Client: My target is hemerythrin from Pseudomonadota: MPSTTATRSTAVRKSSTKASPRTPDAVTLLRADHKKVSDLFDQFEKSRSTAKKRQLVAQICQELTVHAQVEEEIFYPEVQAALRDKELVPEAKVEHQSIKDLIAAVEGVEPYGEDYDAKVKVMSEWVKHHVKEEQNEMFPKAKKSKLDLVELGQRLQSRKDELLAQYPTSH

My starting antibody Fv is: VH: QVQLVQSGAEVKKPGASVKVSCKAFGYTFSLFLIHWVRQAPGQGLEWVGWINTNNGNTNYAQKFQGRVTMTRDTSISTAYMELSRLRSDDTAVYYCARQGLFWGRLNIWGQGTMVTVSS VL: DIQMTQSPSSVSASVGDRVTIACRASESIYLSLNWYQQRPGKAPQLLIYAASRLQSGVPSRFSGSGSGTDFTLTINSLQPEDFATYYCQQSNYQRSTFGGGTKLEIK

Modelled complex:
């Protein structure tokens, strides 16, 4: 159980002049991940540079991998239990596997030729489908549930930070 | 053909150093961590450490801190592991392995390099 | 560092048997558990990652399960090529560790 001094917490809270989210809840955090990946796919589609394409795909694959891992380790078990879900979480896991198969097809491959671009395009379409299903079905139900989404968001962010240390990027 | 090809067997005396190389083929070298794992004769796998091939950062198992140095040369897609102050119990096959994108798995392994330390 | 305890250290079995190998982490590693097969004189080969996912090309008679601290590799209907040593590996945090191995021998 973490503990902080009451003095520091009290001073910080009193100085705010407007409501600011200090801790994004789980749904907000996951939506932000989705937006980031969508923006990276858009950049790939517009790029004509082999070097830039290499950087973008590496970043997309890393973002998707970390996102899927924290969902499977933390978010999905909590949602499945809270909703007593028998359909949405199992379907999402199958969609994760399909996306991971597409990631493996481009993993470390030089971004050359029409086949490579087609694989990335197909991957982006599967990601869009998966994101739409989560945002339109799972996330609204999670918001209406008994889940403490703020606490869950803190767990997701902490785990995400741990995992990122294991994934090199090409910046 | 994605593969890792390691340098040949080495025989060393106690107190010497050895440097093993691991050359990558068929993929973008700087996008994946390289791990080093050793195996003494008749024994299990022992993790030595990893190197971030992009920026050169390393992480070593505690027992090897101060004796192991991992480096890379991105221009020739090659990772290196140097072990100093060798002892007879450093006799082992040393493997390099590439960490895949998912779950820290080691999905591509080199053929191994036998290092024998004998007086 | 996270310690990985593997059991049993060896097992004798016949072709067609079902074998179960256990791996225990000293603290939670969530799903970050991988299994490797090593045949004598060969480099290890990845079998299973994320506790339960088969690596491409691995026969479906191999399966993995578990999360947190307790994990299991199961081999159904053993084949002659399955007589090898099996290792678990945690990849949860910055420093990886392997279990001590389980040698599967023909009876």
């Amino acid at each position: 159980m973490p503990s902080t001094t009451a003095t520091r917490s009290t001073a910080v809270r009193k100085s705010s002049t407007k409501a600011s989210p200090r801790t994004p809840d789980a749904v907000t955090l996951l939506r932000a991940d989705h937006k980031k990946v969508s923006d990276l796919f858009d950049q790939f589609e517009k790029s004509r540079s082999t070097a830039k394409k290499r950087q973008l795909v590496a970043q997309i694959c890393q973002e998707l991998t970390v996102h899927a891992q924290v969902e499977e380790e933390i978010f999905y078990p909590e949602v499945q239990a809270a909703l007593r879900d028998k359909e949405l979480v199992p379907e999402a896991k199958v969609e994760h596997q399909s996306i991971k198969d597409l990631i493996a097809a481009v993993e470390g491959v030089e971004p050359y030729g029409e086949d490579y671009d087609a694989k990335v395009k197909v991957m982006s379409e599967w990601v869009k489908h998966h994101v739409k299903e989560e945002q339109n079905e799972m996330f609204p139900k999670a918001k209406k549930s008994k889940l403490d989404l703020v606490e869950l968001g803190q767990r997701l962010q902490s785990r995400k930070d741990e995992l990122l240390a294991q994934y090199p990027t090409s910046h | 053909q994605v593969q890792l090809v390691q340098s040949g067997a080495e025989v060393k005396k106690p107190g010497a150093s050895v440097k093993v190389s691991c050359k990558a083929f068929g993929y973008t070298f700087s996008l994946f961590l390289i791990h080093w794992v050793r195996q003494a004769p008749g024994q299990g796998l022992e993790w030595v450490g990893w190197i971030n091939t992009n920026n050169g950062n390393t992480n070593y198992a505690q027992k090897f801190q101060g004796r192991v140095t991992m480096t890379r040369d991105t221009s020739i897609s090659t990772a290196y592991m140097e072990l100093s102050r060798l002892r007879s119990d450093d006799t082992a096959v040393y493997y390099c392995a590439r960490q895949g994108l998912f779950w820290g798995r080691l999905n591509i392994w080199g053929q191994g390099t036998m290092v024998t330390v004998s007086s | 560092d996270i310690q990985m305890t593997q059991s049993p250290s060896s097992v004798s079995a016949s072709v067609g048997d079902r074998v179960t190998i256990a791996c225990r982490a000293s603290e939670s590693i969530y799903l970050s558990l991988n299994w490797y097969q090593q045949r004598p004189g060969k480099a290890p080969q990845l079998l299973i990652y994320a506790a339960s996912r088969l690596q491409s090309g691995v026969p479906s008679r191999f399966s993995g399960s578990g999360s947190g601290t307790d994990f299991t590799l199961t081999i159904n209907s053993l084949q002659p090529e399955d007589f090898a040593t099996y290792y678990c590996q945690q990849s949860n945090y910055q420093r990886s560790t392997f279990g001590g191995g389980t040698k599967l021998e023909i009876k």

Where do they meet?

Consultant: The site is mostly helical. With residues numbered sequentially along each chain, VH CDR-H3 lies against target C61, T65, Q69, I103 and their neighbours, and VH R98 forms a salt bridge with target E107. CDR-H1 reaches target R54, A58 and G108, while CDR-H2 meets target P168. VL covers a polar area including target E72, E73, Q97 and R159. These structures and all the changes in binding are computed predictions, not measurements.

Client: What does VL R53S do in CDR-L2?

Consultant: Predicted affinity is much higher, and this variant becomes the working design. The arginine forms a salt bridge with target E72 but also lies near the positive target K100. Serine gives up the bridge and keeps the hydrogen bond to target Q97, while VL Y49 gains contacts with target Q97 and K100. Relief of charge repulsion, along with the new contacts, probably outweighs the lost bridge.

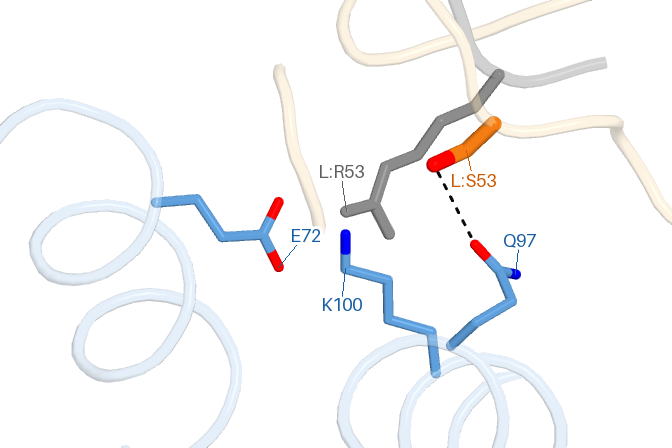
VL R53S beside target E72, Q97 and K100, with the old side chain gray, the new one orange and target residues blue. The close-ups each come from a single predicted structure, whose polar contacts are dashed; a bond that most other predictions lack is treated as absent in the text.

Client: How about VH F32W in CDR-H1?

Consultant: It ranks far lower, so phenylalanine stays. Either ring rests on target E107 and G108, but with tryptophan, VH Y27 and T28 lose their contacts with target G108, and VL Y49 loses its hydrogen bond to target Q97. The larger ring seems to fit only by displacing other parts of the binder.

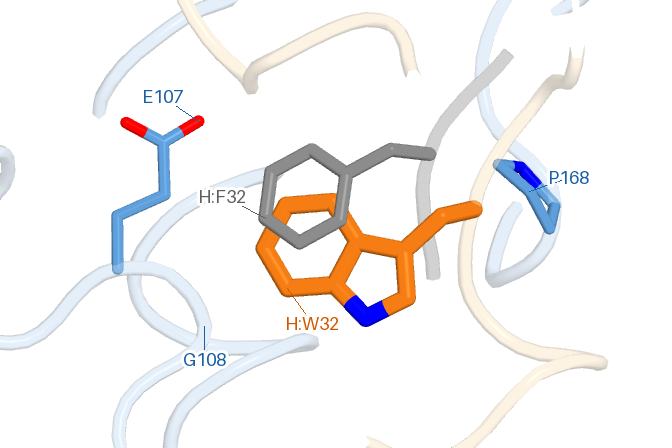
VH F32W with target E107, G108 and P168.

Client: And VH L101W, in CDR-H3?

Consultant: The modelled interface improves, and the substitution is carried forward. Leucine touches target C61 and E107. Tryptophan keeps those contacts, extends to target V57 and A58, and adds a hydrogen bond from its backbone to target T65. Some contacts elsewhere come and go, but covering more of this largely nonpolar stretch of helix is the likely benefit.

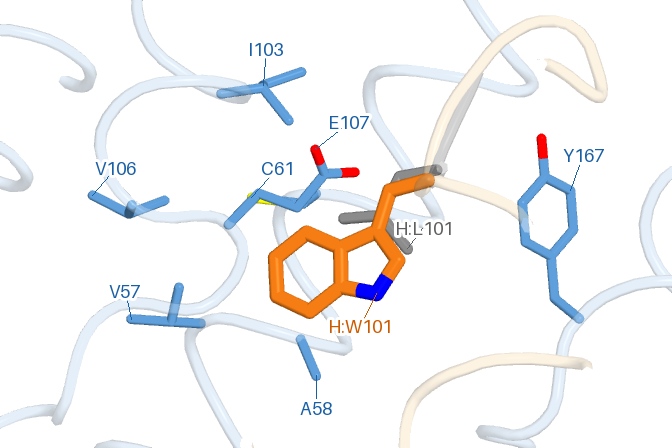
VH L101W among target V57, A58, C61, I103, V106, E107 and Y167.

Client: What happens with VL S32R in CDR-L1?

Consultant: It is expected to reduce affinity sharply, so serine remains. The small hydroxyl side chain hydrogen-bonds to target Q69 and E73. Arginine abandons them for target L163 and Q166 and brings its positive charge close to target R159. The lost bonds and the repulsion may both contribute.

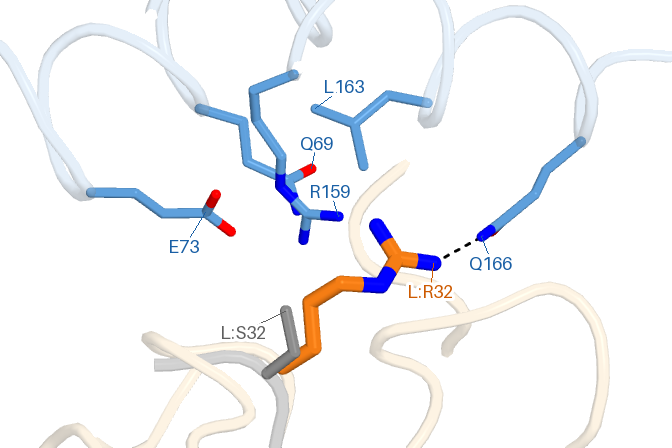
VL S32R with target Q69, E73, R159, L163 and Q166.

Client: Where does VH G100L, in CDR-H3, rank?

Consultant: Far below the working design, which keeps its glycine. Glycine only grazes target E107, whereas leucine presses against it. Meanwhile VH Y27, L31 and F32 lose their packing against target G108, A58 and E107, respectively. A bulky side chain here appears to crowd CDR-H1 away from the target.

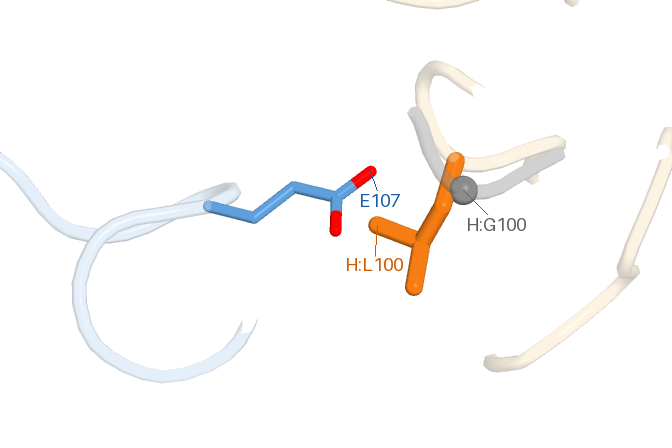
VH G100L next to target E107.

Client: What about VL S91T in CDR-L3?

Consultant: It is predicted to be tolerated, with no real gain, and is not adopted. Serine and threonine both make only glancing contact with target Q166, so the extra methyl group presumably has little to act on.

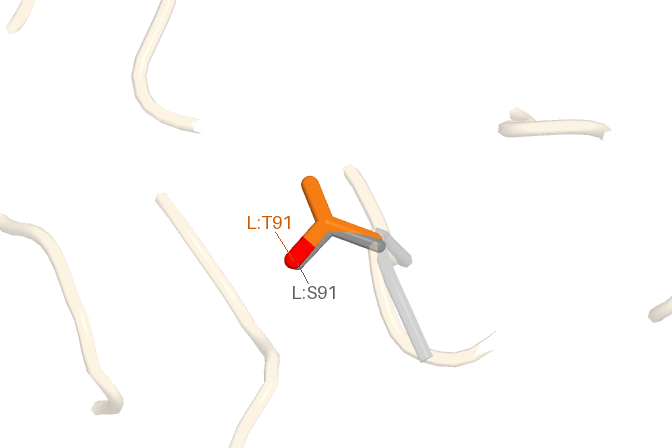
VL S91T, with no target residue near enough to be drawn.

Client: How does VH F32K fare?

Consultant: Predicted affinity is lower, and phenylalanine is retained. Lysine replaces ring packing against target E107 with a salt bridge to it. CDR-H3 gains some contacts, but VH Y27 loses target G108, and VH T28 and L31 lose contacts with target R54. Taken with the tryptophan variant, this suggests that phenylalanine has the shape to keep CDR-H1 seated.

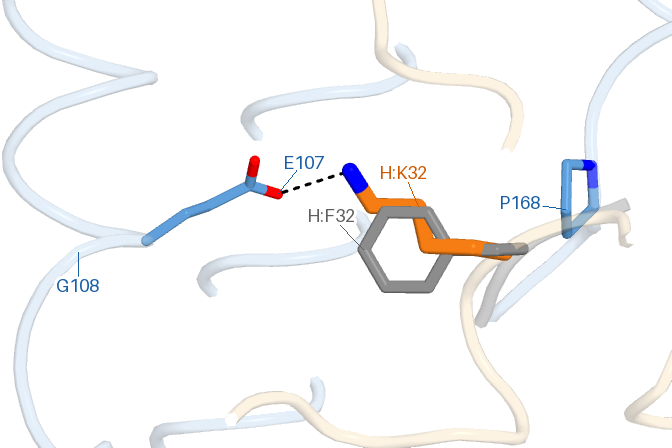
VH F32K with target E107, G108 and P168.

Client: And VH R105F in CDR-H3?

Consultant: That is predicted to be severely damaging, so arginine stays. It forms a salt bridge with target E107, which phenylalanine scarcely reaches. An uncharged ring cannot compensate the carboxylate, and that probably matters because the binder closely surrounds this acidic residue.

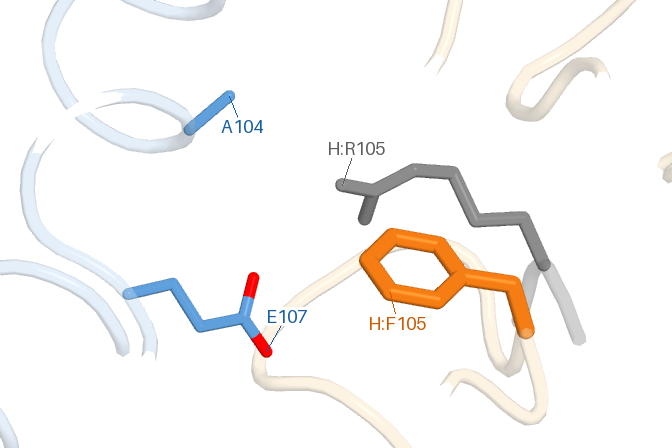
VH R105F near target A104 and E107.

Client: What does VH F102L do in the same loop?

Consultant: It is expected to enhance affinity greatly, and it joins the working design. Leucine touches the same target residues as phenylalanine: T65, K100, I103 and A104. The differences lie elsewhere, as VH W103 gains packing against target T65 and A68, and VL Y30 against target R159, although VL hydrogen bonds to target E73 and Q97 disappear. The smaller hydrophobic side chain may let the adjacent tryptophan settle more closely.

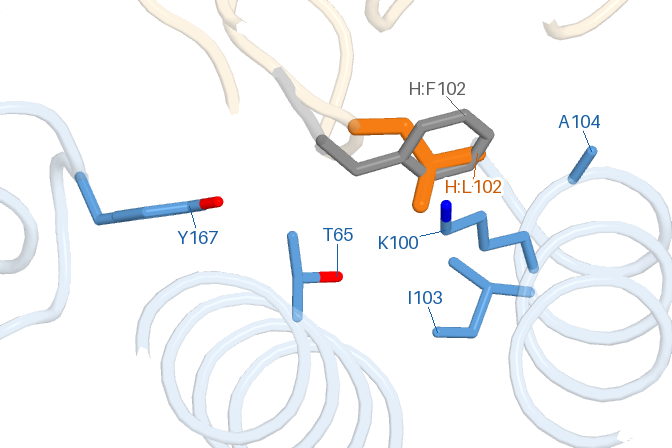
VH F102L among target T65, K100, I103, A104 and Y167.

Client: How about VL Y30H in CDR-L1?

Consultant: Predicted affinity is essentially unchanged, and tyrosine is kept. Tyrosine lies against target E73 and R159, while histidine retains only E73. The ring's contact with target R159 therefore seems to contribute little.

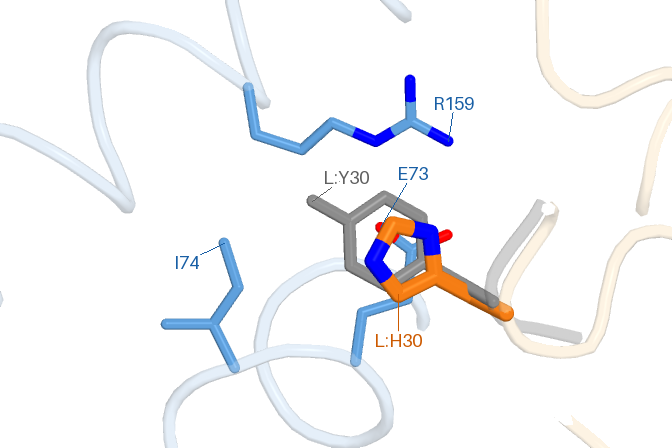
VL Y30H beside target E73, I74 and R159.

Client: What comes of VL N92R in CDR-L3?

Consultant: It ranks about level with the working design and is set aside. Asparagine hydrogen-bonds to target R159 through both side chain and backbone. Arginine instead makes a salt bridge with target E162 and a backbone hydrogen bond to target Q166, but sits near the like charge of target R159. The gains and costs plausibly cancel.

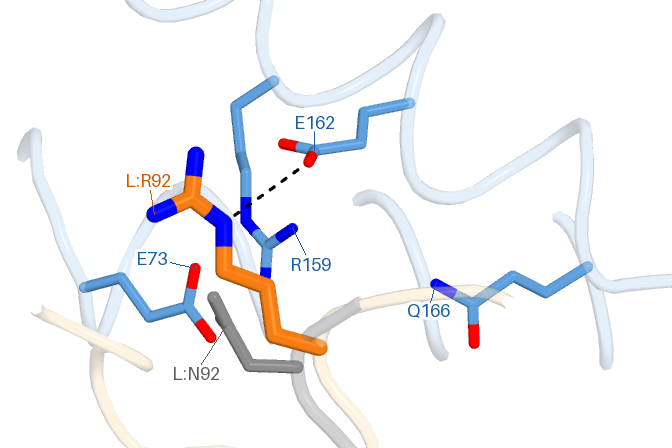
VL N92R with target E73, R159, E162 and Q166.

Client: And VL N92Y at that position?

Consultant: The modelled interface is about as good as before, so asparagine remains. Tyrosine keeps the backbone hydrogen bond to target R159 and trades the side-chain bond for packing. VL Q94 gains contact with target Q166, while VL Y30 loses target R159 and VH R98 loses its salt bridge with target E107. The position appears to accept quite different side chains.

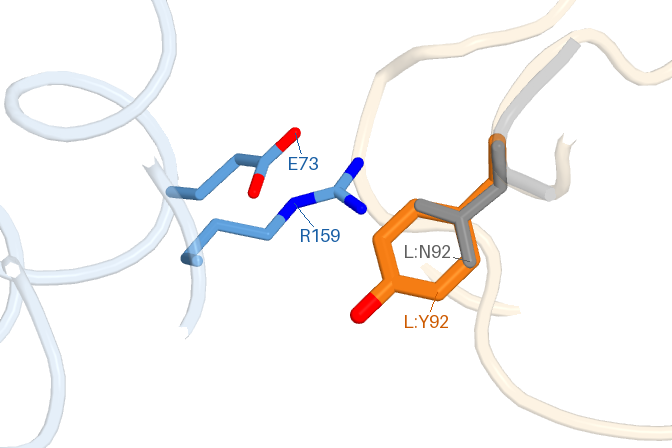
VL N92Y beside target E73 and R159.

Client: What is the effect of VH W103E in CDR-H3?

Consultant: The modelled interface deteriorates, and tryptophan stays. Its broad ring spans target T65, A68, Q69, E72 and K100. Glutamate still touches target Q69 and forms a salt bridge with target K100, but it gives up most of that packing and approaches the negative target E72. The new charge pair apparently cannot repay those costs.

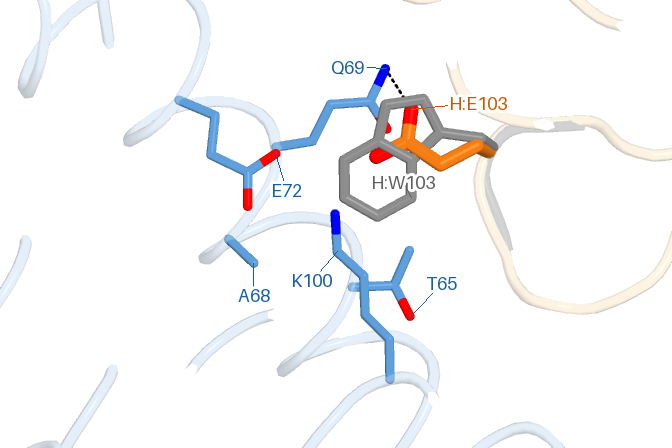
VH W103E among target T65, A68, Q69, E72 and K100.

Client: How does VH W101Y compare?

Consultant: It ranks about the same, so the working design keeps tryptophan. In that design the ring contacts target V57, A58, C61, I103, V106, E107 and Y167. Tyrosine loses the packing against target V57, V106 and Y167, adds target Q62, and preserves the backbone hydrogen bonds to target E107 and Y167. Either large aromatic seems able to cover this patch.

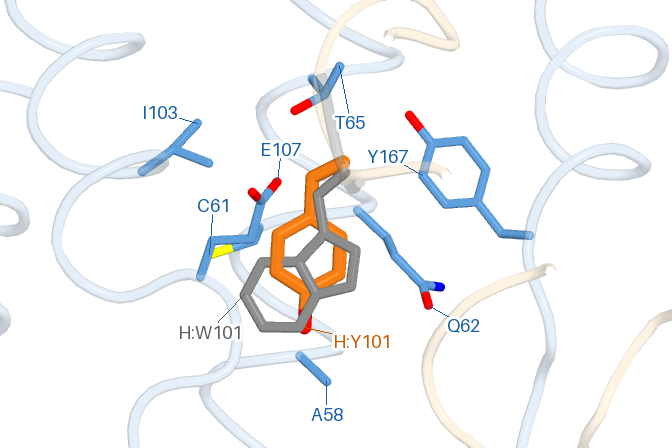
VH W101Y with target A58, C61, Q62, T65, I103, E107 and Y167.

Client: What about VH N52M in CDR-H2?

Consultant: It is predicted to be neutral and is not carried forward. Asparagine rests against target P168, and methionine touches target Y167 as well. The contacts do not explain why the added packing brings no benefit.

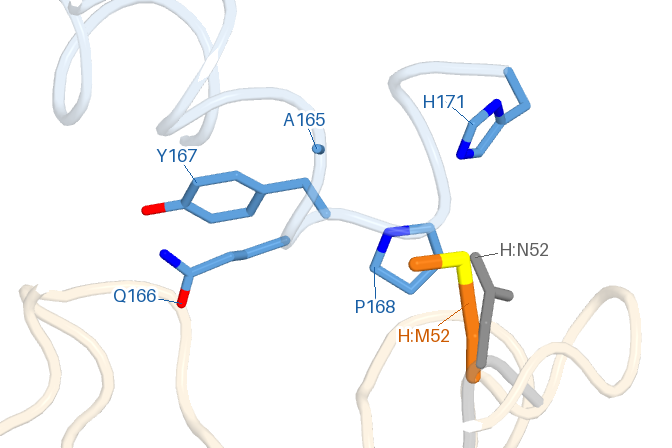
VH N52M near target A165, Q166, Y167, P168 and H171.

Client: Which design is best overall?

Consultant: The one combining VH L101W/F102L with VL R53S. It ranks far higher than the start, and its interface is predicted with confidence. Its sequence is: VH: QVQLVQSGAEVKKPGASVKVSCKAFGYTFSLFLIHWVRQAPGQGLEWVGWINTNNGNTNYAQKFQGRVTMTRDTSISTAYMELSRLRSDDTAVYYCARQGWLWGRLNIWGQGTMVTVSS VL: DIQMTQSPSSVSASVGDRVTIACRASESIYLSLNWYQQRPGKAPQLLIYAASSLQSGVPSRFSGSGSGTDFTLTINSLQPEDFATYYCQQSNYQRSTFGGGTKLEIK

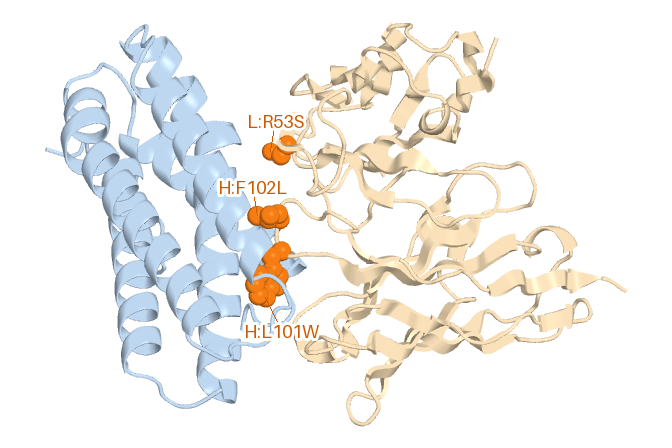
The whole final complex, with the target pale blue, the binder pale orange and the side chains that differ from the start as orange spheres.

Client: So what does this target want from a binder?

Consultant: The predictions favor a hydrophobic CDR-H3 centre fitted to the target's helices: a large aromatic at VH 101, leucine over phenylalanine at VH 102, and tryptophan over glutamate at VH 103. Around target E107, they favor the positive charge of VH R105, glycine at VH 100 and phenylalanine at VH 32. On the polar side they prefer serine to arginine at VL 32 and 53, where it hydrogen-bonds to target Q69 and Q97, respectively. VH 52 and VL 30, 91 and 92 tolerate the substitutions tried, without predicted gain.

The predictions disfavor extra bulk that unsettles CDR-H1, and arginine in place of those serines, close to target R159 or K100. They also argue against trading well-fitted aromatic packing for a salt bridge, since the new charge pair can come at the expense of contacts around it.